Shaping a minibinder against an ArsR-type helix-turn-helix protein

The target is an HTH arsR-type domain-containing protein from Alphaproteobacteria: MSAIGIPTSEFTRQAGEATRLLKVMANECRLLVLCYLAEAGELSVGELIDRVGLSQSALSQHLAKLREEGIVATRKDAQCVFYRVCDPKAEQVLVLLHQIFCPELGNTSARELESGENA

The starting design is a minibinder of 85 residues: SGEEGEEEAEIEKADAMIDLEVLAALAAEGKASPEETRRNLAEIARNYRPYLSPDALALLERFMNDPSLILSEANTEEFYRLVRQ

The site includes hydrophobic target residues (Val45, Ile49, Ala64, Val81), a polar stretch of helix (Gln56, Ser57, Ser60), the positive charges of Arg67 and Lys76, and a loop carrying Gln79. The binder lays its first helix across this surface.

All structures and outcomes here are computed, and none is measured. Each design is made from, and compared with, the best one so far, called the baseline. Substitutions are always in the binder.

What is the call on Glu21 to Val, Val22 to Ile and Glu73 to Ser together: keep, cut or indifferent? Cut; predicted binding worsens sharply. In the baseline, Glu21 forms salt bridges with target Arg67 and Lys76, Val22 rests on target Ser60, and Glu73 grazes target Gln79. The variant has no reliable placement. Losing the bridges may be responsible, but the three effects cannot be separated.

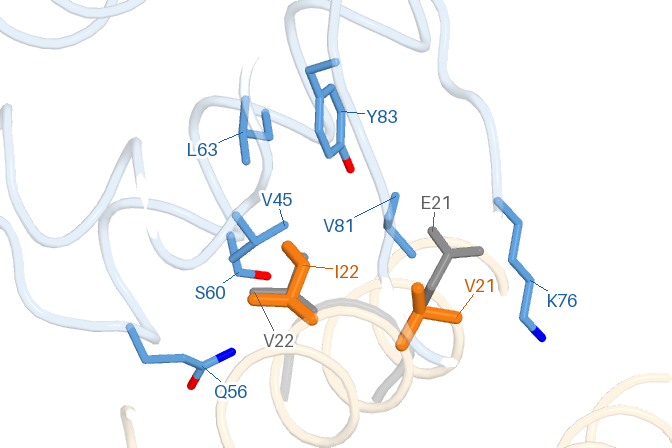
Val22 to Ile and Glu21 to Val, with old side chains gray, new ones orange, and target residues including Val45, Ser60 and Lys76 blue. The close-ups each come from a single predicted structure, whose polar contacts are dashed; the text counts only contacts that most of the models share.

Is binding lost with Ile70 to Tyr? Yes, predicted binding declines steeply. Ile70 hydrogen-bonds to target Gln79 through its backbone, which tyrosine could also do, so the contacts do not explain why the modelled complex becomes uncertain.

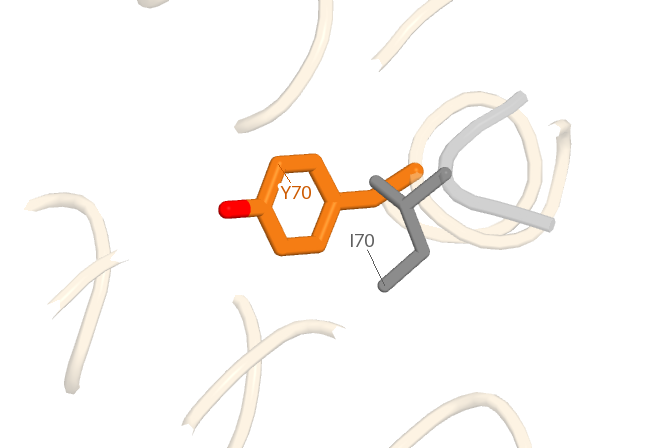
Ile70 to Tyr, with no target residue near enough to draw.

What happens to binding when the binder carries Glu21 to Asp? It is expected to deteriorate badly, and no convincing bound arrangement emerges. Aspartate keeps the charge but is one carbon shorter, so it may lack the reach to pair with target Arg67 and Lys76 while lying against Val81.

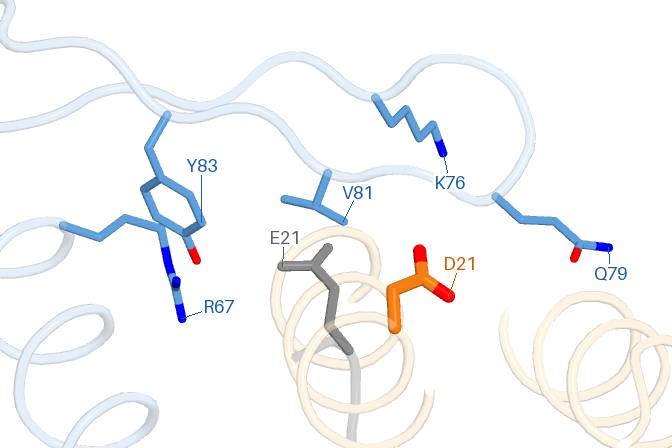
Glu21 to Asp beside target Arg67, Lys76 and Val81.

Ile18 to Ala: keep or toss? Toss; modelled binding worsens. Isoleucine leans on target Ala64 and Arg67, whereas alanine makes only a backbone hydrogen bond to target Ser60. A lone methyl group probably covers too little of this helix.

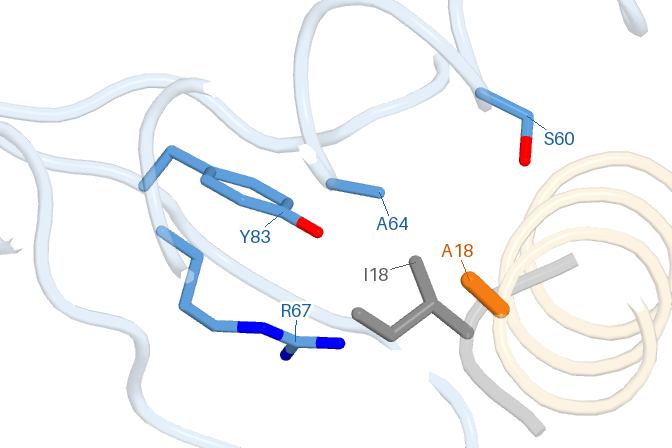
Ile18 to Ala near target Ser60, Ala64 and Arg67.

Does Ala25 to Phe leave the design binding better or worse than the baseline? Far worse, by prediction. Alanine nestles against target Val45 and Val81, while the phenylalanine design cannot be placed with confidence. The patch is hydrophobic but seems to have no room for a ring.

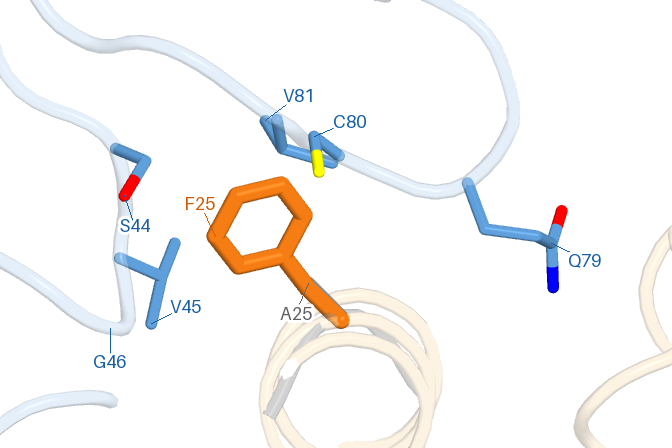
Ala25 to Phe, overlaid on the baseline's pose, near target Val45 and Val81.

Do Lys31 to Ser, Leu71 to Ser and Ser72 to Asp undermine what the baseline does well? Yes, severely, in the prediction. Lys31 originally touches target Gly46 and pairs with Asp50, Leu71's backbone bonds to target Gln79, and Ser72 brushes that same glutamine. The variant's position is unresolved. The missing salt bridge is one possible cause among several.

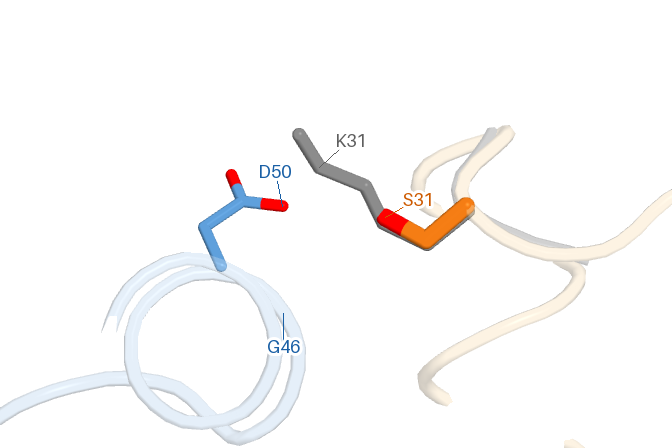
Lys31 to Ser, overlaid on the baseline's pose, near target Gly46 and Asp50.

Keep, cut or indifferent on Leu26 to Val? Cut; computed binding is much weaker, with no dependable complex. Leucine spans target Val45, Ile49 and Gln56. Valine is also hydrophobic, but it is probably too short to cover them, and it suits helices less well.

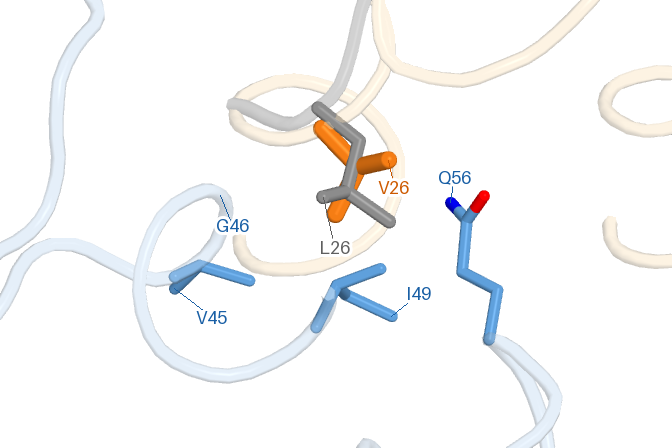
Leu26 to Val facing target Val45, Ile49 and Gln56.

Does Ala25 to Leu cost the design any binding? Yes, predicted binding drops heavily. Alanine's fit against target Val45 and Val81 gives way to an uncertain arrangement. As with phenylalanine, crowding is the likely reason.

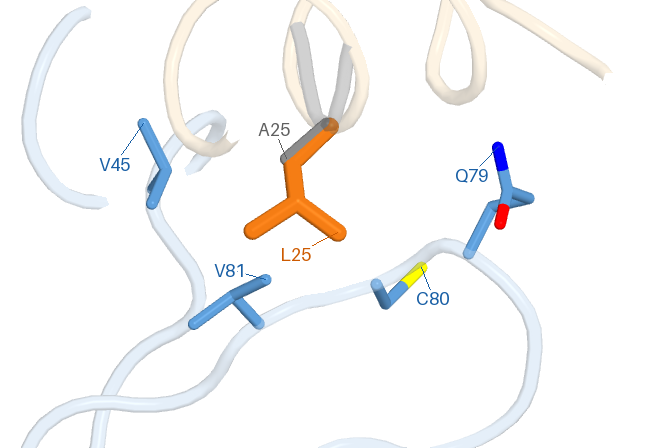
Ala25 to Leu, overlaid on the baseline's pose, near target Val45 and Val81.

What becomes of binding with Ala28 to Leu? It is predicted to deteriorate greatly. Ala28 sits against target Gln79, and with leucine the binder finds no clear seat. The target's loop may pass too close for a larger side chain.

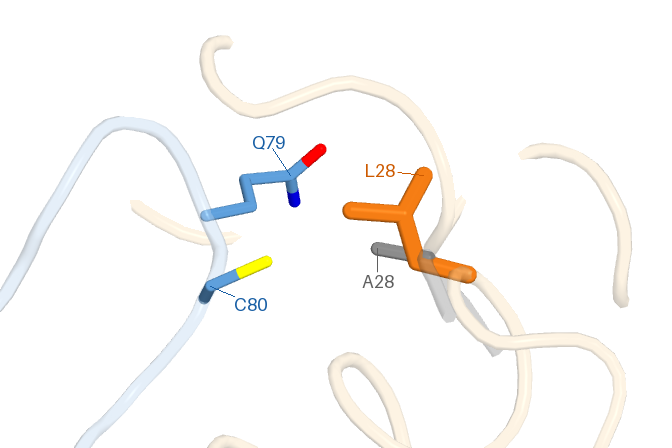
Ala28 to Leu beside target Gln79 and Cys80.

Ile18 to Glu: keep or toss, as far as binding goes? Toss; predicted binding is far worse, and the binder's placement becomes unreliable. Glutamate might in principle pair with target Arg67, but isoleucine's nonpolar contact with that residue and Ala64 appears more valuable.

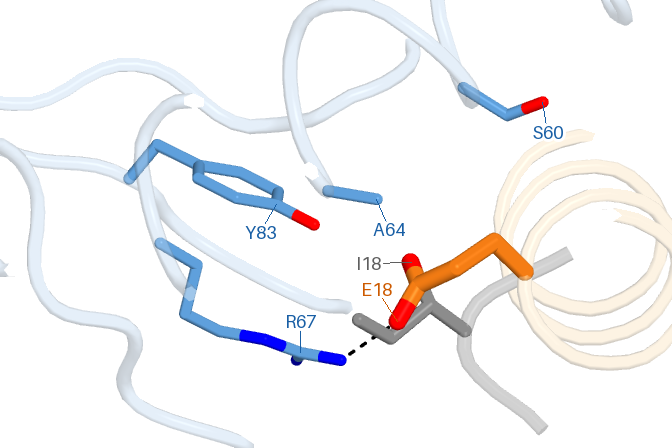
Ile18 to Glu near target Ala64, Arg67 and Tyr83.

Is binding stronger or weaker than the baseline's after Asp19 to Ala? Far stronger, as modelled, and this design becomes the baseline. Aspartate hydrogen-bonds to target Ser60, which alanine only skims, and binder Lys31 gains contact with target Ile49. Stripping water from a charged group may cost more than that hydrogen bond repays. Alanine also tends to stabilize helices.

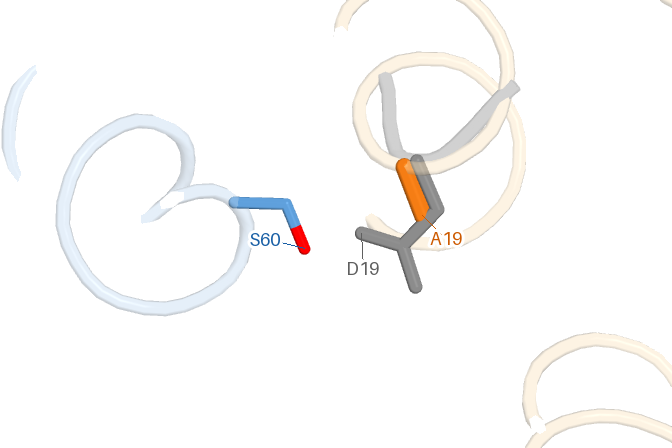
Asp19 to Ala opposite target Ser60.

Does Asn65 to Glu undermine the baseline's hold on the target? No, predicted binding roughly keeps pace. Neither residue, on the binder's third helix, makes lasting contact with the target. The substitution is not carried forward.

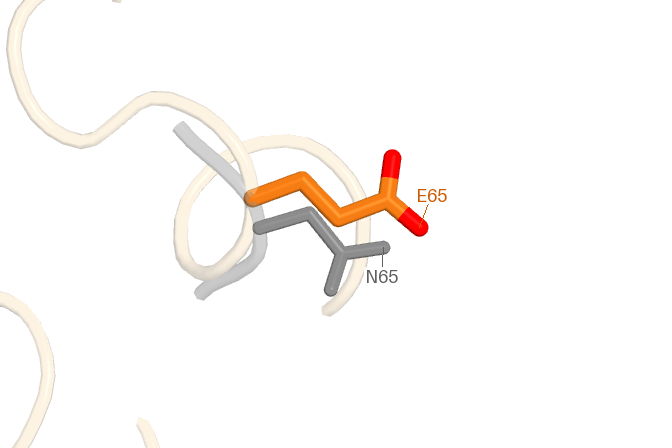
Asn65 to Glu, with no target residue within drawing range.

What is the verdict on Ile18 to Val, Glu36 to Gln and Asn40 to Asp: keep, cut or indifferent? Keep; predicted binding improves, and all three enter the baseline. Val18 retains target Ala64 but lets go of Arg67. Position 36 loses a faint touch on target Gln56, and Asp40 stays against that glutamine without asparagine's hydrogen bond.

Elsewhere, binder Glu73 settles on target Ala78 and Gln79, binder Thr76 hydrogen-bonds to Gln79, and binder Lys31 leaves target Ile49. A better grip on the loop may explain the gain, though no single substitution can be credited.

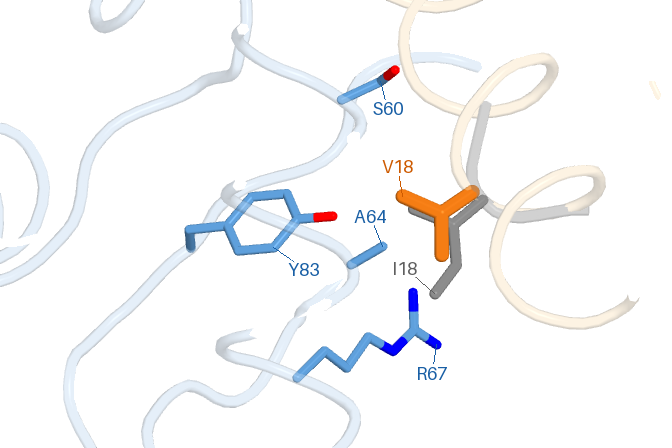
Ile18 to Val near target Ser60, Ala64 and Arg67.

Is binding lost with Ala25 to Ser? No, the prediction shows a gain, and Ser25 joins the baseline. Serine keeps the contacts with target Val45 and Val81 and adds a hydrogen bond to the Val81 backbone. Unlike leucine or phenylalanine, it seems small enough to fit, and its hydroxyl gives the target's strand a polar partner.

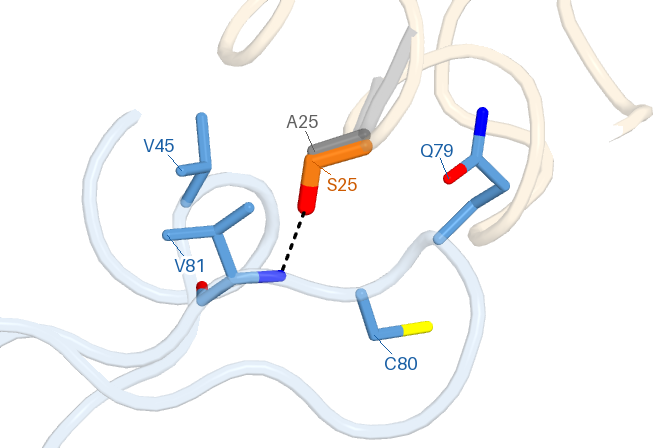
Ala25 to Ser beside target Val45, Cys80 and Val81.

What happens when the binder carries Val18 to His, Leu23 to Thr and Ala24 to Leu? Binding is expected to fall a long way. Where valine meets only target Ala64, histidine also reaches Leu63, Arg67 and Tyr83, hydrogen-bonding to the tyrosine. Leu24 turns a glancing touch on target Gln79 into packing, and binder Ser25 picks up target Cys80, but Thr23 nearly loses leucine's contact with target Gln56. That loss, or the cost of burying histidine, may outweigh the added contacts.

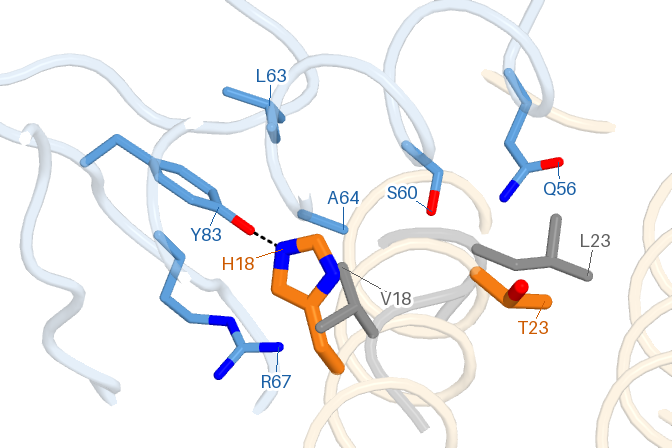
Val18 to His and Leu23 to Thr near target Gln56, Ala64 and Tyr83.

Val18 to Ile, Ser25 to Ala and Asp40 to Asn: keep or toss? Toss; predicted binding worsens greatly. These reversions restore Ile18's contact with target Arg67 and Asn40's hydrogen bond to target Gln56. Binder Glu21 regains its bridge to target Lys76, and binder Lys31 again meets target Ile49. However, position 25 loses its bond to target Val81, and the backbones of binder Ala19 and Ile70 lose theirs to target Gln56 and Gln79, respectively. Removing the serine probably contributes, since it helps on its own.

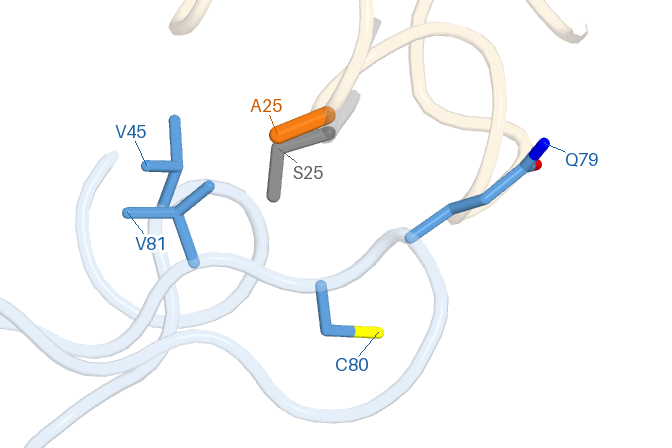
Ser25 to Ala next to target Val45 and Val81.

With Glu21 to Leu, does the design hold the target more or less tightly than the baseline does? Less tightly, according to the prediction, so glutamate stays. Leucine keeps the contact with target Val81 and adds one with Lys76, but cannot form the salt bridge to Arg67. Packing apparently does not replace that charge pair.

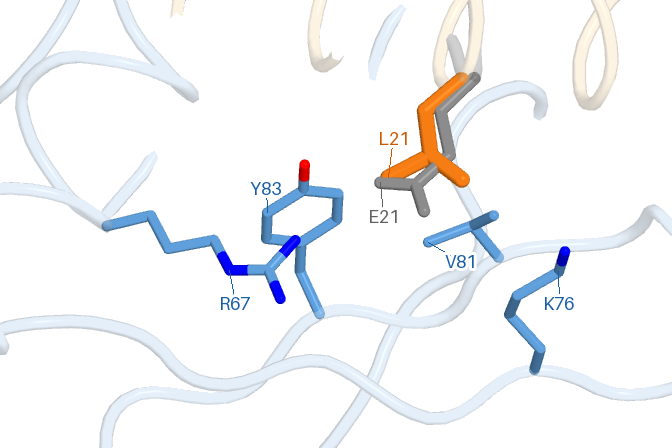
Glu21 to Leu among target Arg67, Lys76 and Val81.

The best design, predicted to bind far better than the start, carries Ile18 to Val, Asp19 to Ala, Ala25 to Ser, Glu36 to Gln and Asn40 to Asp: SGEEGEEEAEIEKADAMVALEVLASLAAEGKASPEQTRRDLAEIARNYRPYLSPDALALLERFMNDPSLILSEANTEEFYRLVRQ

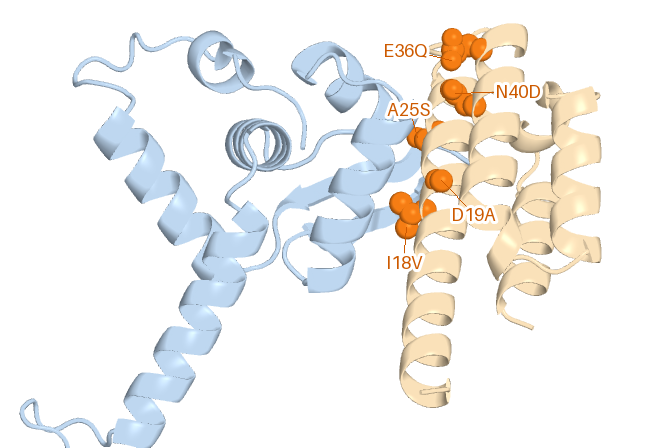
The whole final complex, with the target pale blue, the binder pale orange and the substituted side chains as orange spheres.

Against this target, the predictions favor a closely fitted first helix. Binder position 18 does best with a medium, branched hydrophobic residue on target Ala64, position 19 with alanine rather than aspartate, and position 21 with glutamate reaching target Arg67. Serine at 25 suits the target's Val81 backbone, while leucine at 26 covers target Val45 and Ile49.

Around that core, the favored design keeps binder Leu23 on target Gln56, binder Glu29 bonded to target Ser44 and Gly46, binder Lys31 paired with target Asp50, and binder Ile70, Glu73 and Thr76 at the target's Gln79 loop, though most of these are not tested singly. The predictions argue against bulk at 25 or 28, shorter side chains at 21 or 26, alanine or glutamate at 18, and tyrosine at 70.